Designing a nanobody against a bacterial PIN domain nuclease

Target, the PIN domain nuclease: MLLDSNIFIYAVLPQNDKLRNWLSKQDIAASDITRLEVLGYHQLNESDLELFQRLFAMCRIYPVTLSTIESAIQLRRQKKMTLGDSIIAATALENKESLATRNAKDFAWINGLKVIDPFTHV

Starting nanobody, numbered sequentially along the chain: QVQLQESGGGLVQAGGSLRLSCAASGSTFRTWLMTWYRQAPGKQREWVATMSSSGSLTYASSVEGRFTLSRDNAKNTVYLQMNSLKPEDTAVYYCNLATLVGEYWGQGTQVTVSS

Here is the predicted structure of the unmutated complex.
Amino acid sequence: MLLDSNIFIYAVLPQNDKLRNWLSKQDIAASDITRLEVLGYHQLNESDLELFQRLFAMCRIYPVTLSTIESAIQLRRQKKMTLGDSIIAATALENKESLATRNAKDFAWINGLKVIDPFTHV
Amino acid sequence: QVQLQESGGGLVQAGGSLRLSCAASGSTFRTWLMTWYRQAPGKQREWVATMSSSGSLTYASSVEGRFTLSRDNAKNTVYLQMNSLKPEDTAVYYCNLATLVGEYWGQGTQVTVSS
Repeated sequence: MLLDSNIFIYAVLPQNDKLRNWLSKQDIAASDITRLEVLGYHQLNESDLELFQRLFAMCRIYPVTLSTIESAIQLRRQKKMTLGDSIIAATALENKESLATRNAKDFAWINGLKVIDPFTHV
Repeated sequence: QVQLQESGGGLVQAGGSLRLSCAASGSTFRTWLMTWYRQAPGKQREWVATMSSSGSLTYASSVEGRFTLSRDNAKNTVYLQMNSLKPEDTAVYYCNLATLVGEYWGQGTQVTVSS
């Protein structure tokens, strides 16, 4: 299950114990674009950096390859998408991962992509 | 609940080998880190090596090329193969399981490397 950036941000918040418990029972993954979005944030403090690095160390990490970019191009030609959303969706499709997000409507039009809102399970 | 048990420690001559085991019982976690630490008398606990549930392996520079992590999923066990052992590797070795909901520690196993 490939997590978007927001799910990583929610997973480190103290109040989200139920989300963390549910995620602990899943095979979780991330794209390198998500590592860039989360770890590259200019206002990220040292304690949050350590929490996110530990969380990413538990994940399967998918690189952004040339194949990923070609698939993301095809998606962006079909509908308006951010660069990040197109790369995450392409990564999930290529690796046969479901996509975990709070914004399921942004991805619902993509054929063959299973979209999960983790908060429907908590 | 989750319990970790280390085994495979002992006395060995310099240049020798040992294989440590960390067996987990009661674990249902699919996402985790398993880490080996060591502590020599009078010293701080030192990171040795880490395995992720996705199969990522990382090693401290002092042990890289000499120590190898592996696992047996059927036995729910992670192994630390220690080769080319040195007197400076003498310590109590602990396994640690980190999950999204907590950490778990074994009781430790003594490794003693004589010159």

Every structure here is a computed model of target and binder together, and every outcome is a prediction drawn from it, not a measurement.

1. In the starting binder, Leu33 of CDR1 rests on target Ala57 and Met58, while Leu100 of CDR3 lies against target Arg20, Leu23, Ser24, Leu55 and Met58. Is Leu33→Arg/Leu100→Met an upgrade? Prediction: no, a downgrade, and the starting design remains the running best. The variant has no reliable modelled pose. A charged arginine may suit this largely nonpolar patch poorly, but the two swaps cannot be judged separately.

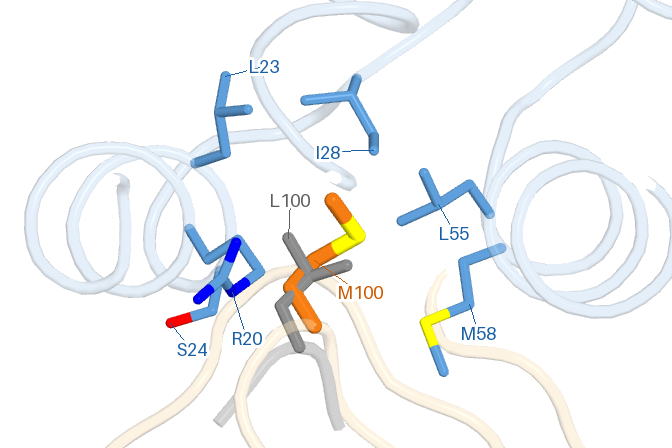
Leu100→Met near target Leu23, Ser24, Leu55 and Met58, with the old side chain gray, the new one orange and target residues blue. Each close-up shows one of several predicted models, with close polar atoms joined by dashes; the discussion ignores those that don't recur across predictions.

2. Binder Thr31, in CDR1, hydrogen-bonds to the backbone of target Gln26 and touches Ile28 and Met58. Can you say whether Thr31→Asn raises binding? Prediction: it does, by a large margin, and this becomes the running best. Asn31 keeps those contacts and also bonds to the backbone of target Leu23. An amide probably meets these backbone groups more readily than threonine's short, branched side chain can.

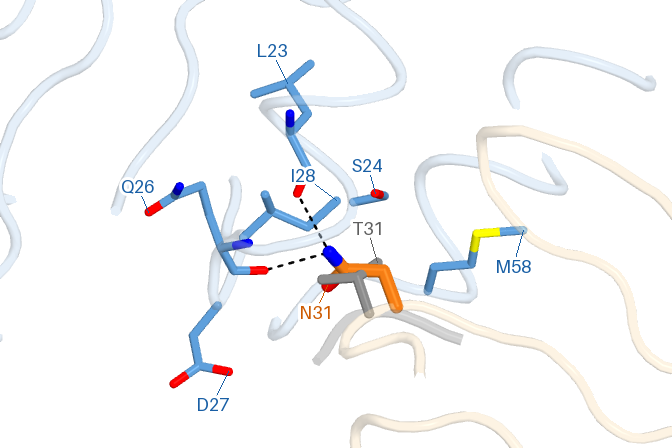
Thr31→Asn with target Leu23, Gln26, Ile28 and Met58.

3. Binder Arg30, in CDR1, forms a salt bridge with target Asp27, lies along Lys25 and Gln26, and bonds backbone to backbone with Ser24. Binder Ser52, in CDR2, grazes target Ala57. Is binding diminished in the Arg30→Asn/Ser52→Val variant? Prediction: yes, greatly diminished, so both swaps are dropped. Asn30 trades the salt bridge for hydrogen bonds to target Asp27 and the Lys25 backbone, and Val52 only brushes Ala57 and Met58. Binder Asn31 and Ser53 both lose their hold on target Met58, which may explain the drop.

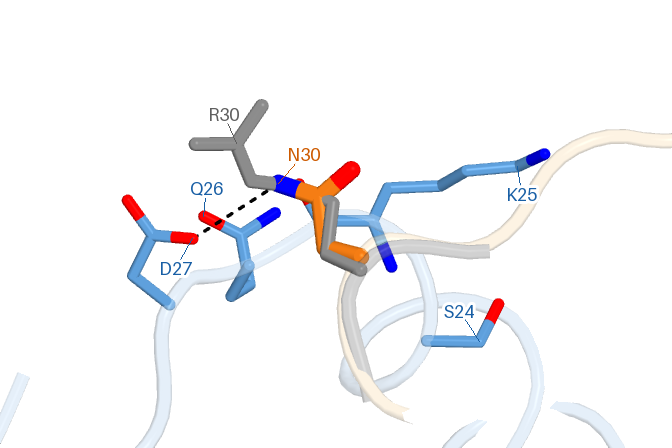
Arg30→Asn with target Ser24, Lys25, Gln26 and Asp27.

4. In the binder's CDR3, Ala98 just reaches target Arg54 and Met58, and Val101 sits against target Arg20 and Asn21. Does Ala98→Asp/Val101→Leu improve recognition of the target? Prediction: no, recognition is about the same, and the running best stands. Asp98 makes a salt bridge with target Arg54 and touches Met58, while Leu101 extends to Ser24. The cost of stripping water from aspartate may offset these gains.

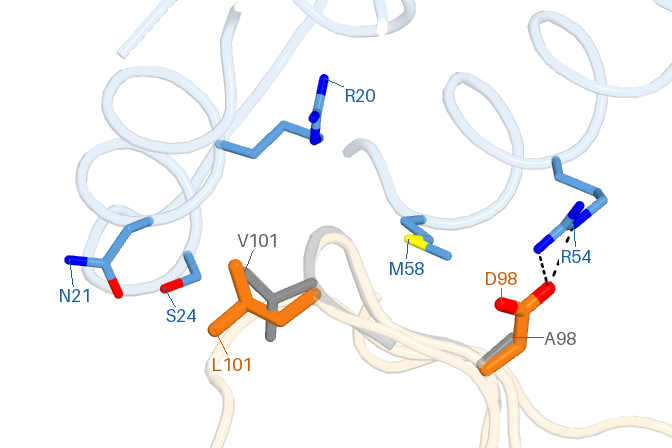
Ala98→Asp/Val101→Leu with target Arg20, Asn21, Ser24, Arg54 and Met58.

5. In the running best, binder Leu33 contacts target Arg54, Ala57 and Met58, and binder Leu100 contacts target Leu23, Ser24, Leu55 and Met58. Could you say whether Leu33→Arg/Leu100→Ile is a favourable change? Prediction: no, strongly unfavourable, and it is set aside. Again the model cannot place the binder with confidence. Arg33 is the swap shared with round 1, so suspicion falls on a positive charge beside target Arg54, though it is never tested alone.

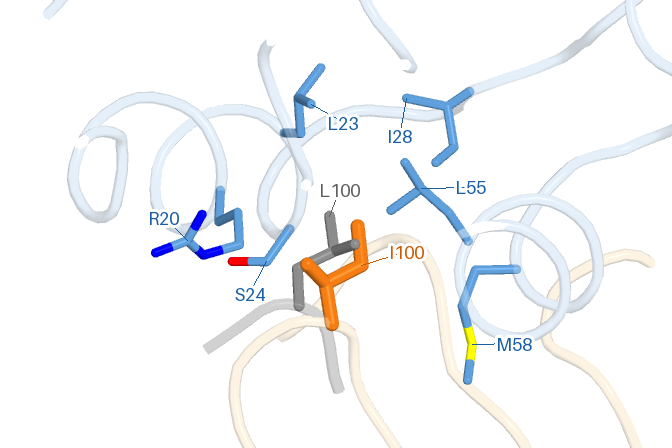
Leu100→Ile near target Leu23, Ser24, Leu55 and Met58.

6. Binder Trp32 has only glancing contact with target Met58, while its neighbour Leu33 covers target Arg54, Ala57 and Met58. Is Trp32→Val/Leu33→Tyr an upgrade? Prediction: no, a steep downgrade, and neither swap is kept. No dependable pose emerges, so there are no contacts to explain the result. Tyrosine may be too bulky against the target helix, or the tryptophan may help hold CDR1 in shape.

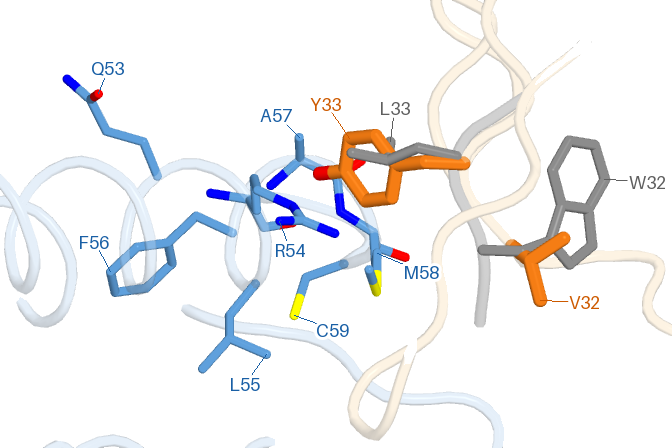
Trp32→Val/Leu33→Tyr, laid onto the earlier design's pose, near target Arg54, Ala57 and Met58.

7. Binder Asn31 bonds to the backbones of target Leu23 and Gln26 and touches Ile28 and Met58. Can you say whether Asn31→Gln raises binding? Prediction: it doesn't; binding is roughly flat, and Asn31 stays. Gln31 keeps all but the Leu23 bond. Binder Ser54 gains a bond to the target Ala57 backbone, while binder Arg30 loses its bond to target Ser24, and binder Leu100 and Val101 leave target Met58 and Arg20, respectively. The longer amide seems to fit through a small shift in pose, so the Leu23 bond alone may not explain round 2.

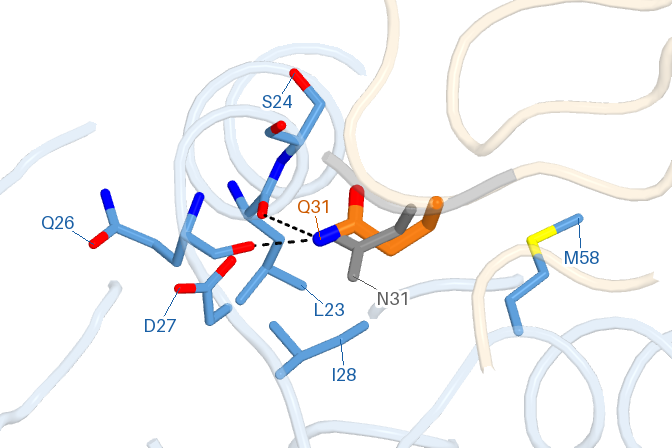
Asn31→Gln with target Leu23, Gln26, Ile28 and Met58.

8. In the binder's CDR2, Ser52 skims target Ala57, and Ser54 makes only faint contact with the target from Ala57 to Arg60. Is binding diminished in the Ser52→Thr/Ser54→Pro variant? Prediction: no, it is enhanced, and both swaps join the running best. Thr52 settles onto target Ala57, and Pro54 onto Met58, Cys59 and Arg60. The added nonpolar surface probably closes a loose fit, and proline may stiffen the loop, but the credit belongs to the pair.

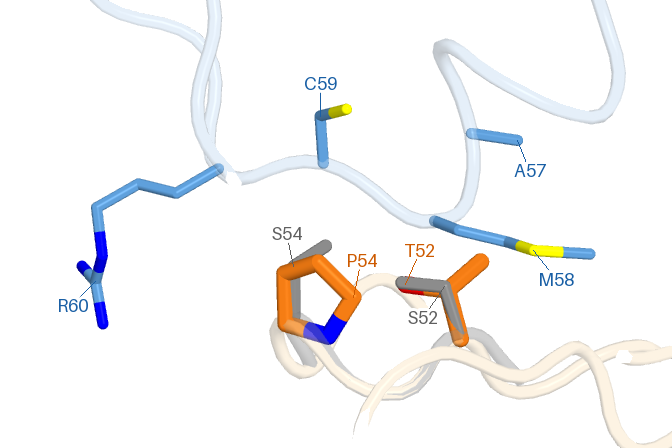
Ser52→Thr/Ser54→Pro with target Ala57, Met58, Cys59 and Arg60.

9. Binder Phe29, in CDR1, now only grazes target Ser24, and binder Ala98 hardly reaches target Arg54 and Met58. Does Phe29→Ser/Ala98→Phe improve recognition of the target? Prediction: yes, recognition improves, and both swaps are carried forward. Ser29 is as marginal a contact as its predecessor, whereas Phe98 lies against target Leu51, Arg54 and Met58. The ring plausibly fills space that alanine leaves empty, although Ser29 could contribute indirectly.

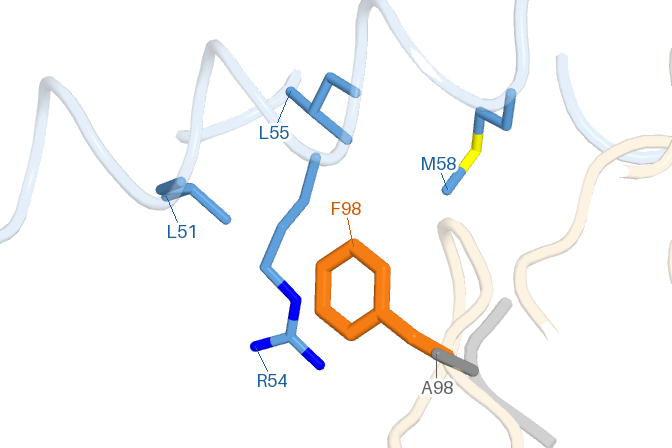
Ala98→Phe with target Leu51, Arg54 and Met58.

10. Binder Asn31 bonds to the backbones of target Leu23 and Gln26 and meets Ile28 and Met58, while binder Pro54 rests on target Met58, Cys59 and Arg60. Would Asn31→Thr/Pro54→Ser be a favourable change? Prediction: no, very unfavourable, and the running best is unchanged. Thr31 touches target Asp27 and Ile28 without those hydrogen bonds, and Ser54 has no lasting contact. In line with rounds 2 and 8, both CDR1 and CDR2 appear to loosen their grip.

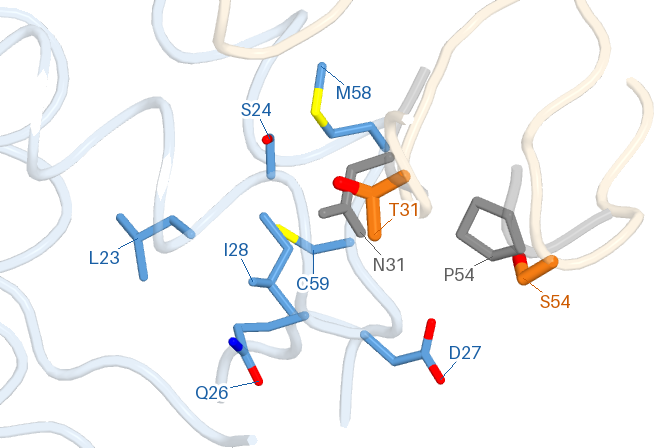
Asn31→Thr/Pro54→Ser with target Leu23, Gln26, Asp27, Ile28, Met58 and Cys59.

11. Binder Pro54 sits on target Met58, Cys59 and Arg60, and binder Leu100 on target Leu23, Ser24 and Met58. Is Pro54→Asn/Leu100→Asp an upgrade? Prediction: no, a downgrade, so neither swap survives. Asn54 exchanges its packing for a hydrogen bond to the target Cys59 backbone, and Asp100 touches only Ser24. Binder Thr52 also leaves target Ala57, and binder Ser53 loses its bond to the target Met58 backbone. The polar replacements likely fail to repay the lost nonpolar contact.

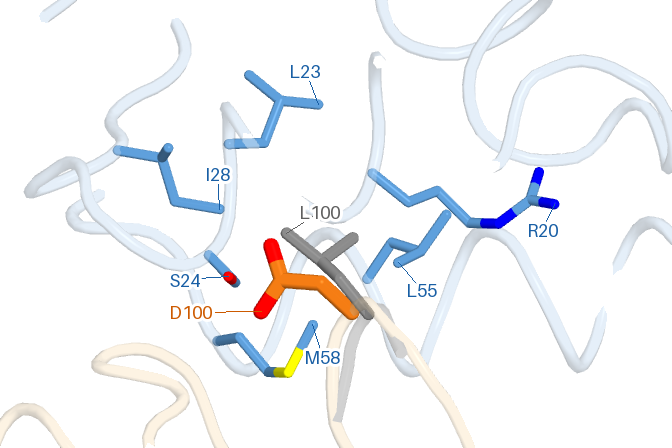
Leu100→Asp near target Leu23, Ser24, Leu55 and Met58.

12. Binder Leu33 nestles against target Arg54, Ala57 and Met58. Can you say whether Leu33→Trp raises binding? Prediction: it doesn't; it lowers it sharply, and Leu33 stays. Trp33 touches target Arg54 and Ala57 but misses Met58. Binder Thr52 gains a bond to the target Ala57 backbone, yet binder Glu103 loses its salt bridge with target Arg54. This lone swap suggests that a large ring crowds the site and displaces its neighbours.

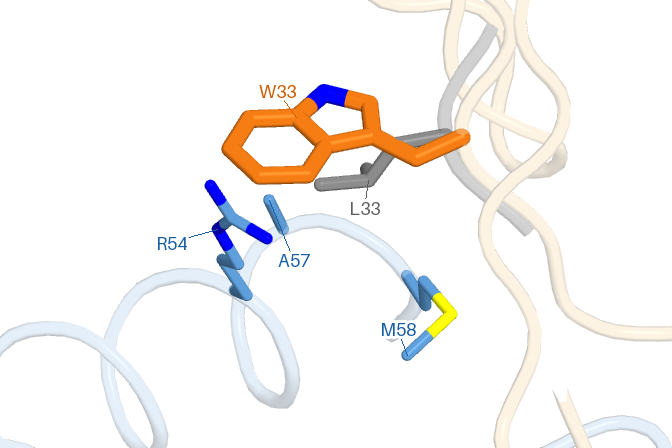
Leu33→Trp with target Arg54, Ala57 and Met58.

13. Binder Pro54 covers target Met58, Cys59 and Arg60, and binder Phe98 covers target Leu51, Arg54 and Met58. Is binding diminished in the Pro54→Ser/Phe98→Ala variant? Prediction: yes, diminished, and the running best keeps both rings. Ser54 merely brushes target Ala57, Cys59 and Arg60, and Ala98 retains only Arg54, though binder Leu100 picks up target Leu55. Both smaller residues give up Met58, which supports the idea that covering it matters.

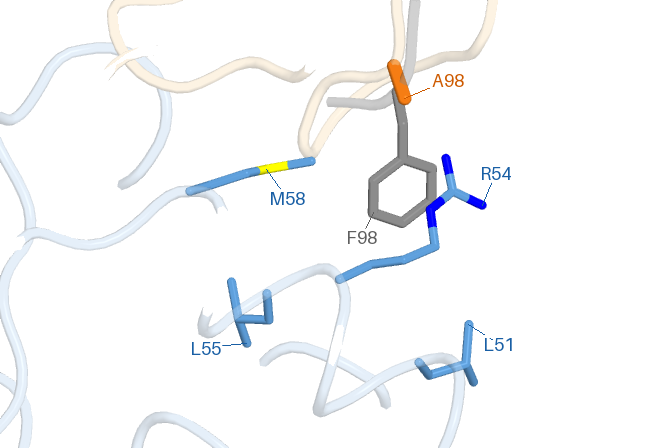
Phe98→Ala with target Leu51, Arg54 and Met58.

14. Binder Arg30 pairs with target Asp27, runs along Lys25 and Gln26, and shares a backbone hydrogen bond with Ser24. Does Arg30→Leu improve recognition of the target? Prediction: no, recognition is essentially unaffected, and Arg30 is retained. Leu30 loses the salt bridge but keeps the backbone bond and the packing. The charge pair therefore seems dispensable, and its loss is unlikely to account for round 3 by itself.

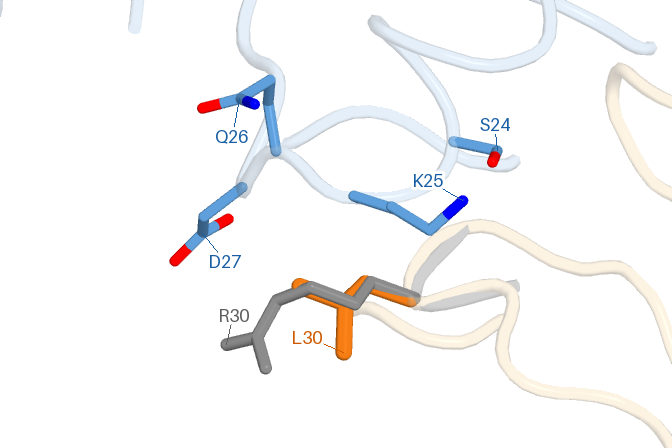
Arg30→Leu with target Ser24, Lys25, Gln26 and Asp27.

15. Binder Leu33 still lies on target Arg54, Ala57 and Met58. Could you say whether Leu33→Ile is a favourable change? Prediction: neutral, neither favourable nor harmful, so the running best stands. Ile33 meets the same target residues. Binder Leu100 gains contact with target Leu55, while binder Ser53 loses its bond to the target Met58 backbone. This position appears to accept different branching as long as the side chain stays nonpolar and about the size of leucine.

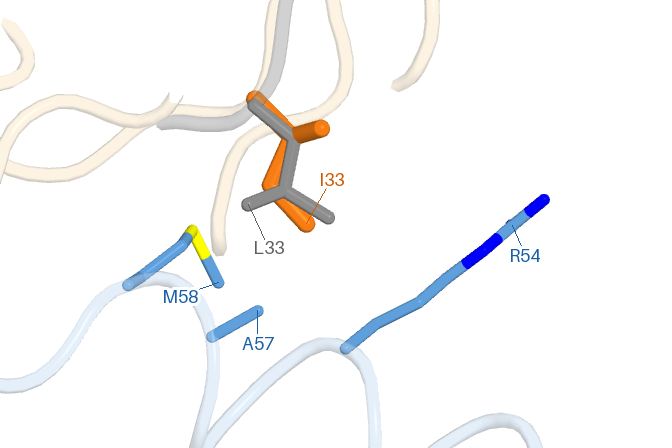
Leu33→Ile with target Arg54, Ala57 and Met58.

16. Binder Leu33, on target Arg54, Ala57 and Met58, and binder Leu100, on target Leu23, Ser24 and Met58, share the same methionine. Is Leu33→Trp/Leu100→Tyr an upgrade? Prediction: no, a large downgrade, and both leucines remain. Trp33 keeps the old partners, and Tyr100 touches target Leu23, Ile28, Leu55 and Met58 and bonds to the Leu55 backbone. However, binder Asn31 parts from target Met58, and binder Val101 from target Arg20. Trp33 alone fares similarly in round 12, so it could explain the loss, leaving tyrosine's own effect uncertain.

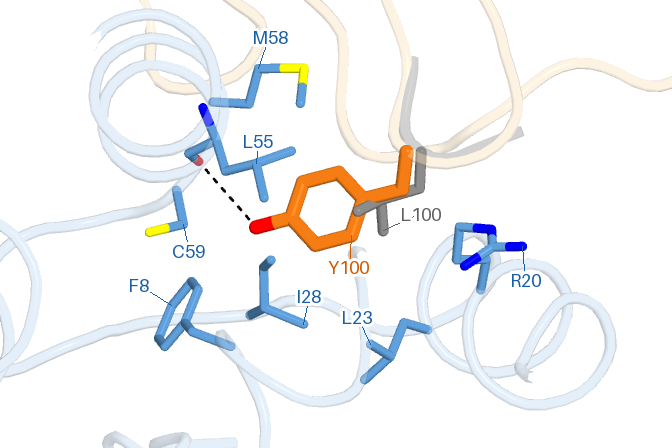
Leu100→Tyr with target Leu23, Ile28, Leu55 and Met58.

17. Binder Arg30 contacts the target from Ser24 to Asp27, including the salt bridge, and binder Ser53, in CDR2, bonds to the backbone of target Met58. Can you say whether Arg30→Lys/Ser53→Met raises binding? Prediction: it doesn't; it lowers it, and the swaps are discarded. Lys30 reproduces all of arginine's contacts, whereas Met53 finds no stable partner. That points tentatively to position 53, perhaps through methionine's bulk as well as the missing hydroxyl, since round 15 loses the same bond without evident cost.

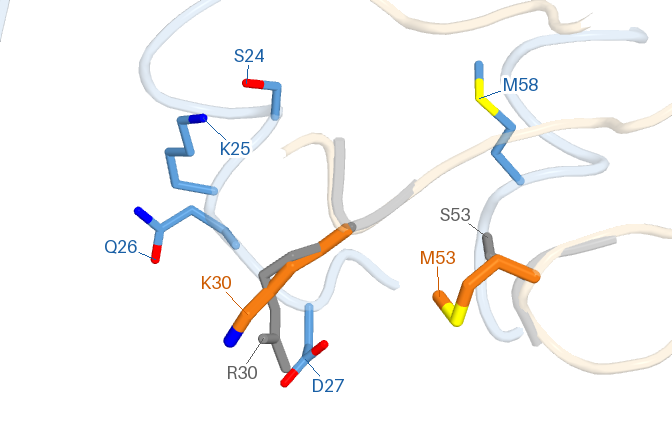
Arg30→Lys/Ser53→Met with target Ser24, Lys25, Gln26, Asp27 and Met58.

The best design overall comes from round 9 and carries Phe29→Ser/Thr31→Asn/Ser52→Thr/Ser54→Pro/Ala98→Phe. It is predicted to bind far better than the start, with a confidently modelled interface.

Final nanobody: QVQLQESGGGLVQAGGSLRLSCAASGSTSRNWLMTWYRQAPGKQREWVATMTSPGSLTYASSVEGRFTLSRDNAKNTVYLQMNSLKPEDTAVYYCNLFTLVGEYWGQGTQVTVSS

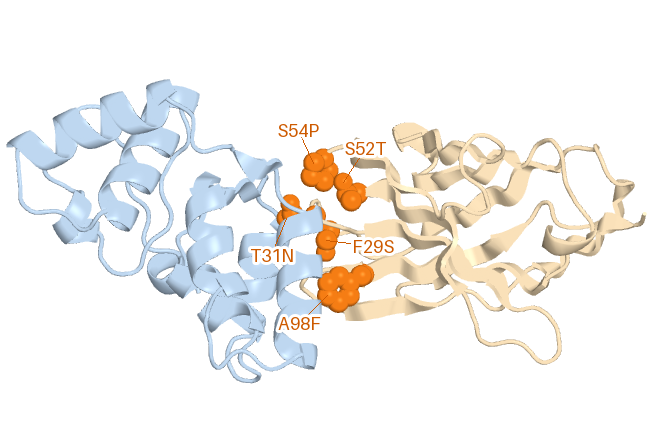
The whole final complex, with the target pale blue, the binder pale orange and the side chains that differ from the start as orange spheres.

What does this target want from a binder? The predictions favour close, mostly nonpolar packing around target Met58, supported by hydrogen bonds to the target's backbone. The clearest preference is for an amide at binder position 31: asparagine, facing the backbones of target Leu23 and Gln26, with glutamine about as good. Binder position 33 favours leucine or isoleucine against target Arg54, Ala57 and Met58.

On evidence from paired swaps, the predictions also favour binder Thr52 on target Ala57, a small polar Ser53 beside the target Met58 backbone, Pro54 over target Met58 to Arg60, and Phe98 against target Leu51, Arg54 and Met58. Binder Leu100 covers target Leu23, Ser24 and Met58, while binder Val101 meets target Arg20 and Asn21, and binder Glu103 pairs with target Arg54. Binder position 30 keeps its backbone bond to target Ser24 with either arginine or leucine and seems not to need a charge.

The predictions argue against tryptophan at binder position 33 and threonine at 31. Less directly, they argue against arginine or tyrosine at 33, methionine at 53, and trading the packing at 54 and 100 for polar groups. An extra salt bridge or hydrogen bond does not reliably improve predicted binding, especially when neighbouring residues lose their hold on target Met58.